# Minibinder mutations against an ECF sigma factor

The target is an ECF-subfamily RNA polymerase sigma-70 factor from Actinomycetes.

Target sequence: MPLSLSDRTDAALITGPPEWFGELFERYSAQLYGYAARRVGPQAAEDLVAEAFLAAFTARSRYDTSAASARPWLFGILTNLLRRSRRSEARAWRAFARAGTDPLARQASQPFVDRAGERIDAQAAVRSIAGVLAAMPSTQRDVLLLHVWAGMDYPELAAALELPPGTVRSRLHRAKARLRDALPDHYAPSV

Starting minibinder: MSPMLIFLVLVELIAKVLGAELDEEFKKILKFYIDNGSDKNKDETYEKNLEKLMNVLEEWRKQ

Modelled complex:
Amino acid sequence: MPLSLSDRTDAALITGPPEWFGELFERYSAQLYGYAARRVGPQAAEDLVAEAFLAAFTARSRYDTSAASARPWLFGILTNLLRRSRRSEARAWRAFARAGTDPLARQASQPFVDRAGERIDAQAAVRSIAGVLAAMPSTQRDVLLLHVWAGMDYPELAAALELPPGTVRSRLHRAKARLRDALPDHYAPSV
Amino acid sequence: MSPMLIFLVLVELIAKVLGAELDEEFKKILKFYIDNGSDKNKDETYEKNLEKLMNVLEEWRKQ
């Protein structure tokens, strides 16, 4: 019984007939979109995801067929494309850090952080974090946001960013430390 | 990117860094802003981008 394209491995989709690449898009586009939209907003994210798949198709002969999945490879391509937006990304977070939200967002903001909001002024904490992200080296920011918003573990981060595991570990540690330093001490993980 | 979306994604970031749970209503609001930021044209833009990709793949097949 022949299997549908949805049953084929990522490597088979990438190395097979070109038309099979559309199934890779169906498999991963929503995940890539969710990550990109958090970084640059929904509208820019849609274009970036499409561009990432075109770039992946162009580069498909270089895909490592021994990889467990194409997920780190696709997120790596998308993250590289996002670097064209890094200045406007940092500018948006810096502006938010200085001004906070517009009047409508301020009206809606207080009830969203129930557990953390009991002991933290959520608007002040969020503005502080925006400032940290804006000032963070872009390489640390990429590791942090892929970890947190794309749900990547250390092996996936190393593959996506083509970095040694030790470099991934140290960058993530430093990024998390920068964030913790910007929050009130009684909410930092103490353990 | 709207200030409200920036606020929501940064609350999500803080919660995940601290290992805190997010309220389910917060998650629904965040999903709404993610899904409907290009609300009017979301499905059309997705389909256009998929069509562009499929056209590129068809051109490669002819080679």
């Amino acid at each position: 019984m022949p299997l549908s394209l949805s049953d084929r491995t990522d490597a088979a989709l990438i190395t097979g007939p070109p038309e099979w690449f559309g199934e890779l898009f169906e498999r991963y586009s929503a995940q890539l979109y969710g990550y990109a939209a958090r970084r640059v907003g929904p509208q820019a994210a849609e274009d970036l995801v499409a561009e990432a798949f075109l770039a992946a198709f162009t580069a498909r002969s270089r895909y490592d067929t021994s990889a467990a999945s194409a997920r780190p490879w696709l997120f790596g391509i998308l993250t590289n494309l996002l670097r064209r937006s890094r200045r406007s990304e940092a500018r948006a977070w810096r502006a938010f850090a200085r001004a906070g939200t517009d009047p409508l967002a301020r009206q809606a903001s207080q009830p969203f952080v129930d557990r953390a909001g009991e002991r933290i002024d959520a608007q002040a904490a969020v503005r502080s974090i925006a400032g940290v992200l804006a000032a963070m080296p872009s390489t640390q920011r990429d590791v942090l946001l892929l970890h947190v918003w794309a749900g990547m573990d250390y092996p996936e981060l190393a593959a996506a960013l083509e970095l040694p595991p030790g470099t991934v570990r140290s960058r993530l540690h430093r990024a998390k430390a920068r964030l913790r330093d910007a929050l009130p001490d009684h909410y930092a993980p103490s353990v | 990117m709207s200030p409200m979306l920036i606020f929501l994604v940064l609350v999500e970031l803080i919660a995940k860094v601290l290992g805190a749970e997010l309220d389910e209503e917060f998650k629904k609001i965040l999903k709404f802003y993610i899904d409907n930021g290009s609300d009017k044209n979301k499905d059309e833009t997705y389909e256009k981008n998929l069509e562009k990709l499929m056209n590129v793949l068809e051109e490669w097949r002819k080679q």

All structures and effects on binding here are computed predictions, not measurements.

## Design 1: E25D

E25D likely makes the binder neither tighter nor looser than the starting design, which remains the current lead. Glu25, in the binder's second helix, has no consistent target contact, and neither does the shorter, equally charged aspartate. The pose shifts, and binder Ile14 loses touch with target Ala125 at no apparent cost.

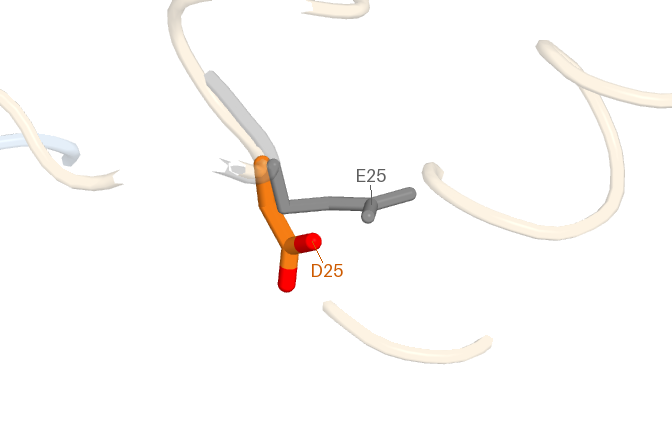
E25D, with the old side chain gray and the new one orange; target residues, blue in other close-ups, are too distant to appear. Throughout, dashed lines are the polar contacts of just the one model drawn; only those that persist from model to model count as bonds in the text.

## Design 2: F26Y

Relative to the current lead, F26Y leaves the predicted interaction about as strong, and it is not kept. The mutation adds a hydroxyl to a second-helix ring that has no steady hold on the target in either form. Elsewhere, binder Val17 settles against target Leu179.

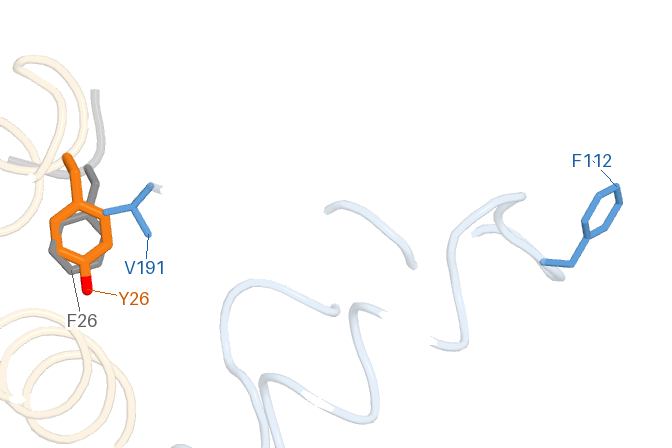
F26Y with target Phe112 and Val191.

## Design 3: E12V

If E12V is made, predicted binding is far poorer. Glu12, in the binder's first helix, forms a salt bridge with target Arg38. Valine has neither the charge nor the reach to replace it, which may be why the binder can no longer be placed reliably.

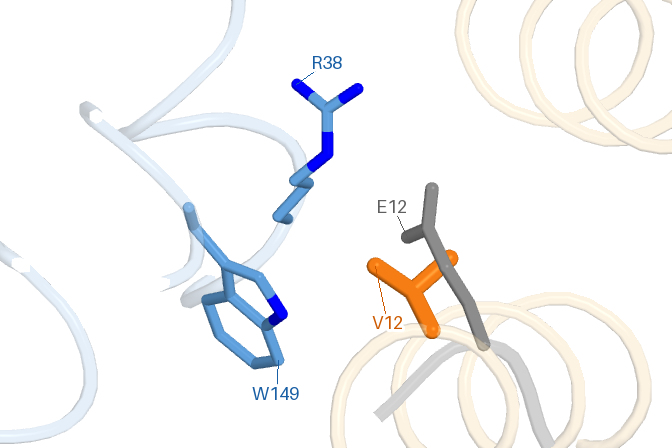
E12V beside target Arg38 and Trp149.

## Design 4: M4L

With M4L, the variant is expected to match the current lead, which stays. Met4, in the binder's first helix, rests against target Ala105, while the branched leucine finds no lasting partner. The pose shifts, bringing binder Met1 against target Arg38 and binder Val17 against target Leu179. The lost contact seems either dispensable or offset.

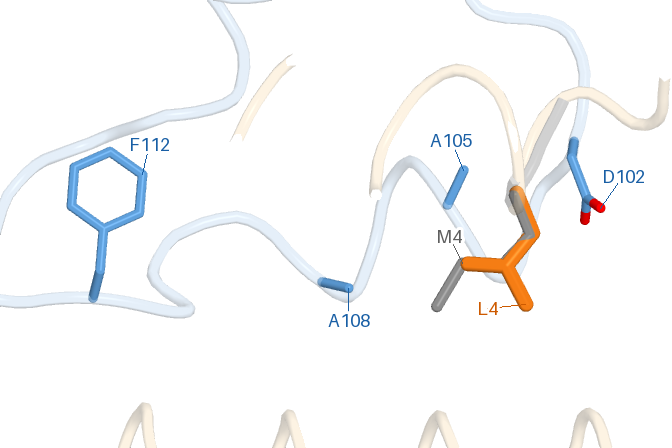
M4L with target Asp102, Ala105, Ala108 and Phe112.

## Design 5: V9Q

V9Q is predicted to give a looser binder than the current lead. Val9, in the binder's first helix, nestles against target Arg38 and Trp149. Glutamine keeps both contacts and adds a hydrogen bond to that arginine's backbone. Tucking a polar amide into this spot may cost more than the bond repays.

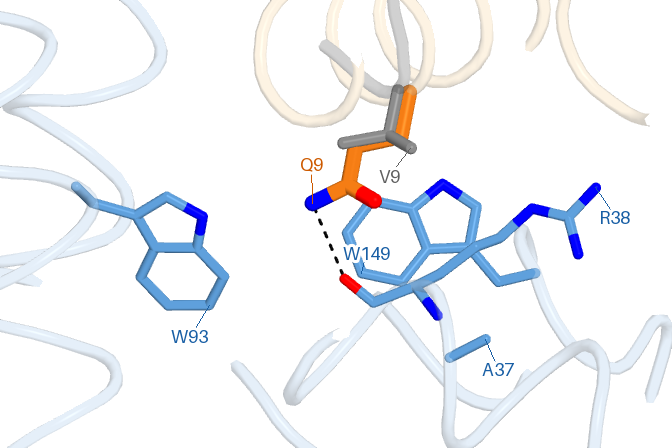
V9Q among target Ala37, Arg38, Trp93 and Trp149.

## Design 6: R61D

R61D makes the modelled interaction neither stronger nor weaker, so the current lead stands. Arg61, in the binder's third helix, only grazes target Glu19, and aspartate similarly brushes target Pro18. Such marginal contact may explain why reversing the charge matters little in this pose.

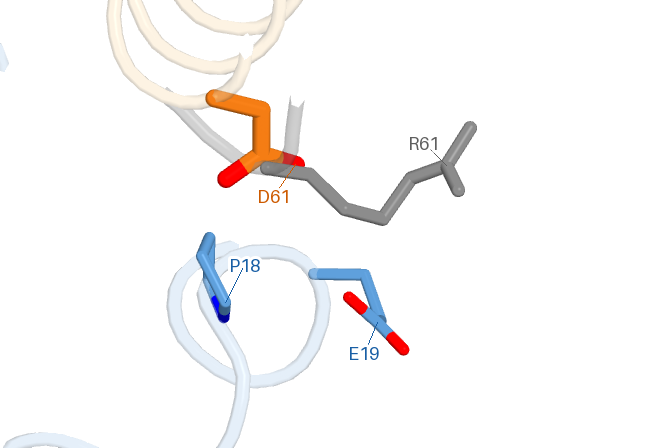
R61D near target Pro18 and Glu19.

## Design 7: L5R

With L5R, binding is expected to be poorer. Leu5, in the binder's first helix, lies against target Pro42. Arginine instead leans on target Gly41 and hydrogen-bonds to the backbone of target Ala37 and Arg38. These polar contacts apparently fail to make up for leucine's nonpolar fit.

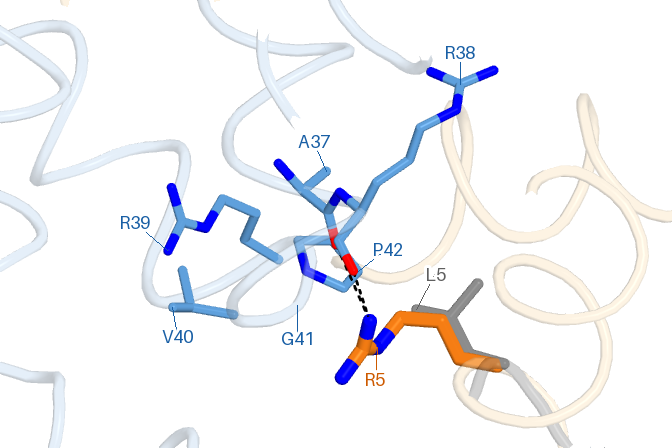
L5R along the target stretch from Ala37 to Pro42.

## Design 8: L57W

If L57W goes ahead, the current lead is predicted to be matched, so the mutation is set aside. Leu57, in the binder's third helix, touches target Pro18 and Phe57. In a shifted pose, the bulkier tryptophan meets a different nonpolar patch: target Ala122, Ala125 and Val126. Binder Glu58 also comes near target Glu118, where repulsion could offset any benefit.

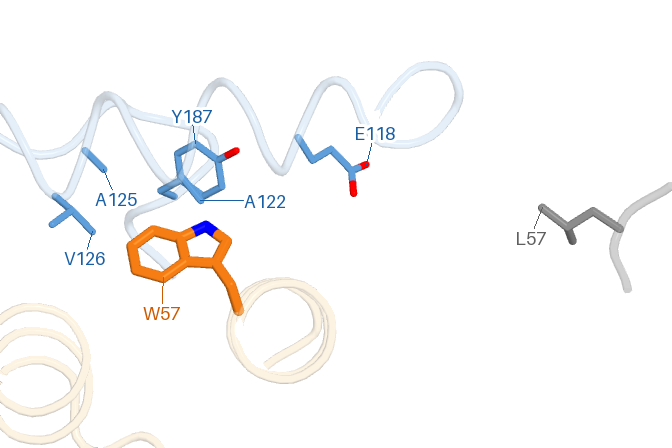
L57W with target Glu118, Ala122, Ala125 and Val126, the old binder overlaid on the new pose.

## Design 9: L13V

L13V leaves the binder neither tighter nor looser in the prediction, and is not carried forward. Leu13, in the binder's first helix, reaches into a hydrophobic pocket of target Leu133, Leu145, Val148, Trp149 and Leu179. The shorter valine retains only the tryptophan contact. Neighbours may compensate, as binder Val9 and Glu12 gain interactions with that tryptophan and binder Val17 meets target Leu179.

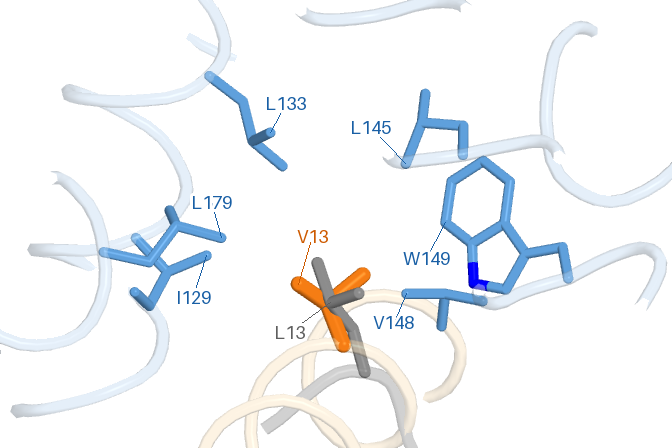
L13V with target Leu133, Leu145, Val148, Trp149 and Leu179.

## Design 10: E12I

Relative to the current lead, E12I makes the computed interaction far weaker. Isoleucine cannot reproduce the salt bridge from binder Glu12 to target Arg38, and no dependable pose emerges. It is larger than valine yet fares similarly, pointing to the missing charge as a likely cause.

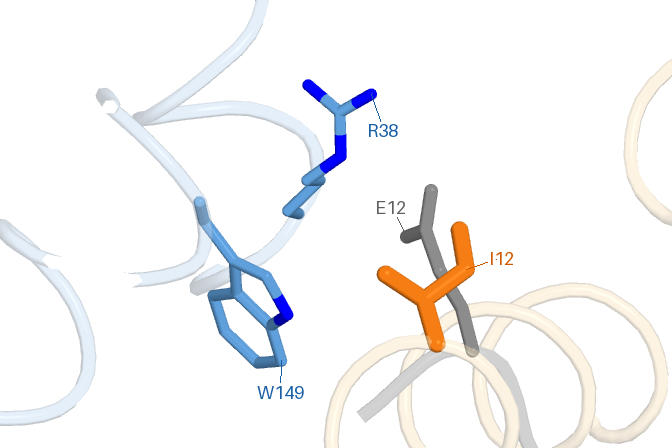
E12I beside target Arg38 and Trp149.

## Design 11: V17R

If V17R is made, binding is expected to be much poorer. Val17, in the binder's first helix, sits at the fringe of target Val148 and Leu179. With arginine, the binder's placement becomes uncertain. A long, charged side chain is probably hard to accommodate beside these hydrophobic residues.

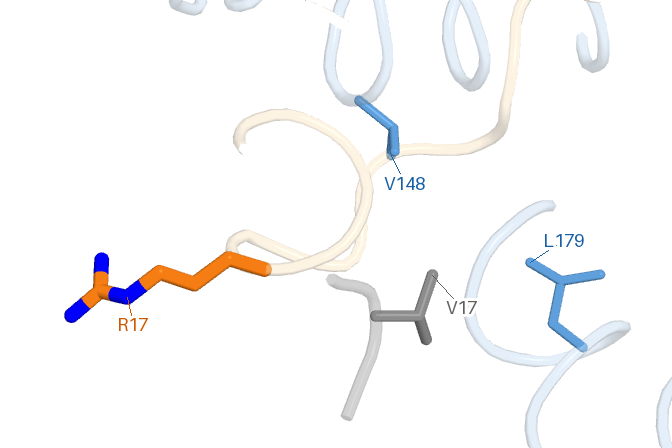
V17R overlaid on the earlier pose, with target Val148 and Leu179.

## Design 12: P3K

With P3K, the variant is predicted to equal the current lead without replacing it. Pro3, early in the binder's first helix, contacts target Phe96. Lysine preserves that contact and also reaches target Asp102, though without a salt bridge. Extra packing by binder Leu13 and Val17 brings no evident advantage.

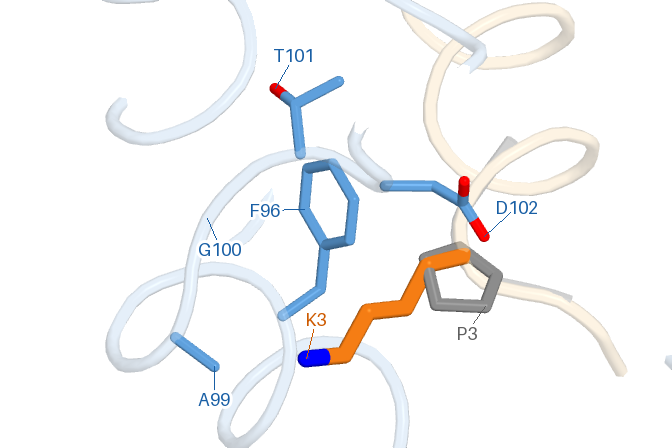
P3K with target Phe96 and Ala99 through Asp102.

## Design 13: L13K

L13K is predicted to make the binder far looser than the current lead. Binder Leu13 occupies the pocket around target Leu145 and Trp149, whereas the lysine variant has no trustworthy pose. Since valine is tolerated here, the likely problem is burying a charge among nonpolar side chains.

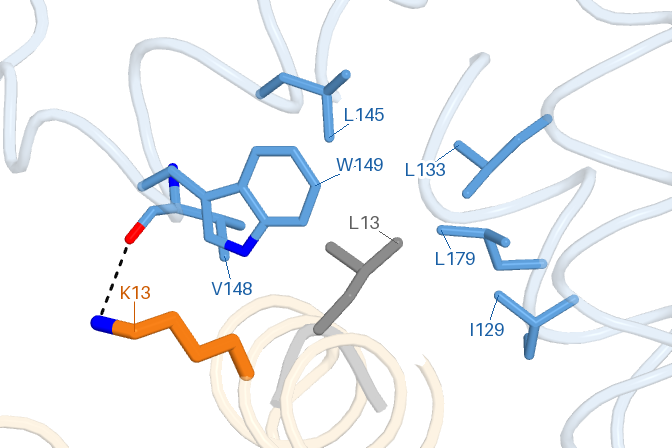
L13K with target Leu133, Leu145, Val148, Trp149 and Leu179.

## Design 14: K42E

K42E makes the predicted interaction far stronger, and this design becomes the current lead. Lys42, in the binder's third helix, only skims target Tyr33 and Glu46, and glutamate just brushes target Gln107.

The pose shifts: binder Met1, Val17 and Tyr46 gain contacts with target Arg38, Leu179 and Leu104, respectively, while binder Leu5 eases off target Pro42. The charge reversal may favor a different seating of the binder, but the residue's own contacts do not explain so large a gain.

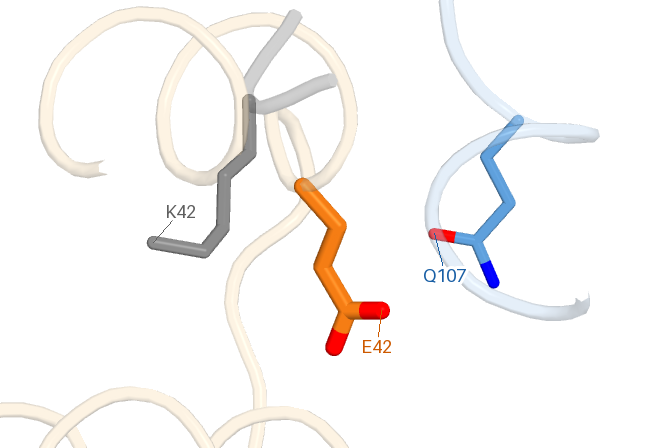
K42E with target Gln107, the old binder overlaid on the new pose.

## Design 15: L5V

If L5V is added, predicted binding is far poorer, so leucine stays. Binder Leu5 now makes only glancing contact with target Ala37, Gly41 and Pro42, and valine has no steady contact. Binder Glu51 also loses its salt bridge to target Arg115. That loss, or valine's weaker preference for helices, may contribute, as the local contacts hardly account for the drop.

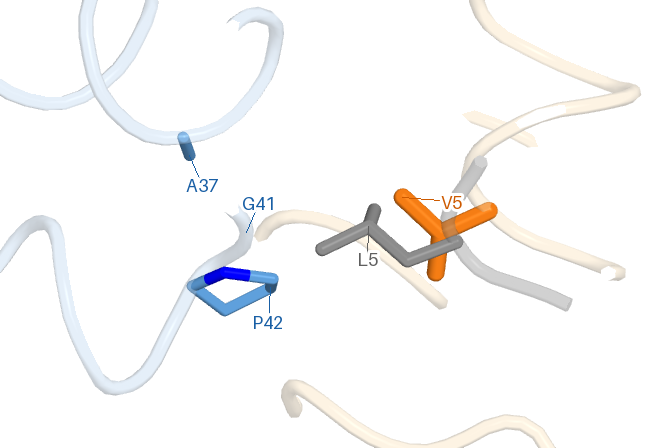
L5V near target Ala37, Gly41 and Pro42.

## Design 16: I29T

If I29T goes ahead, the current lead is predicted to be outperformed, so this mutation is kept alongside K42E. Neither Ile29, in the binder's second helix, nor the smaller, more polar threonine consistently touches the target. The contacts leave this gain unexplained.

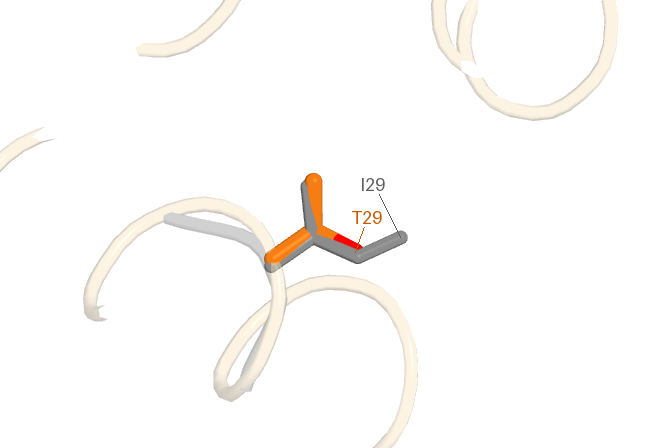
I29T, with no target residue near enough to draw.

## What the predictions favor

The best design combines K42E and I29T, and is predicted to bind far better than the start, with a confidently modelled interface.

Final minibinder: MSPMLIFLVLVELIAKVLGAELDEEFKKTLKFYIDNGSDKNEDETYEKNLEKLMNVLEEWRKQ

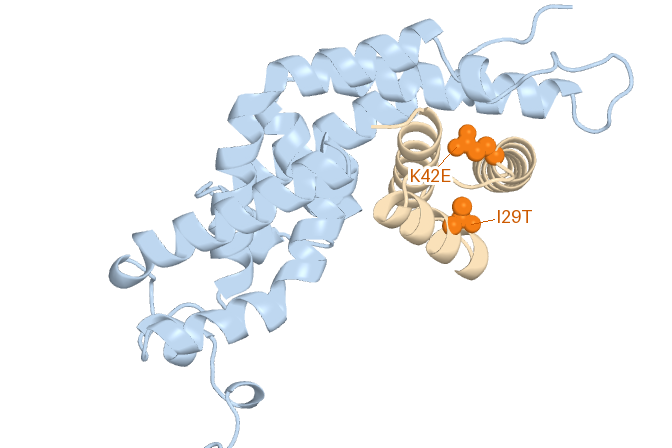
The final complex, with the target pale blue, the binder pale orange and the side chains changed by I29T and K42E as orange spheres.

On the binder's first helix, the predictions favor glutamate at position 12, paired with target Arg38, and nonpolar side chains at 9, 13 and 17, facing the patch around target Trp149 and Leu179. Position 13 tolerates the smaller valine, while position 5 prefers leucine to either replacement tried. Binder Ile6, Phe7, Leu10 and Ile14 extend the hydrophobic face, and second-helix Ile34 meets target Tyr33, though none of these was varied.

The binder's third helix, initially near target Phe25 and Phe57, ends up on another surface. There, binder Tyr46 hydrogen-bonds to target Thr101 and Gln123. Salt bridges join binder Glu47 to target Arg119, binder Glu51 and Glu58 to target Arg115, and binder Arg61 to target Asp121, suggesting that complementary charges suit this face. Binder Glu42 and Thr29 are favored despite little or no direct contact.

The predictions argue against a nonpolar residue at binder position 12, a positive charge at 13 or 17, and trading the nonpolar side chains at 5 or 9 for extra hydrogen bonds.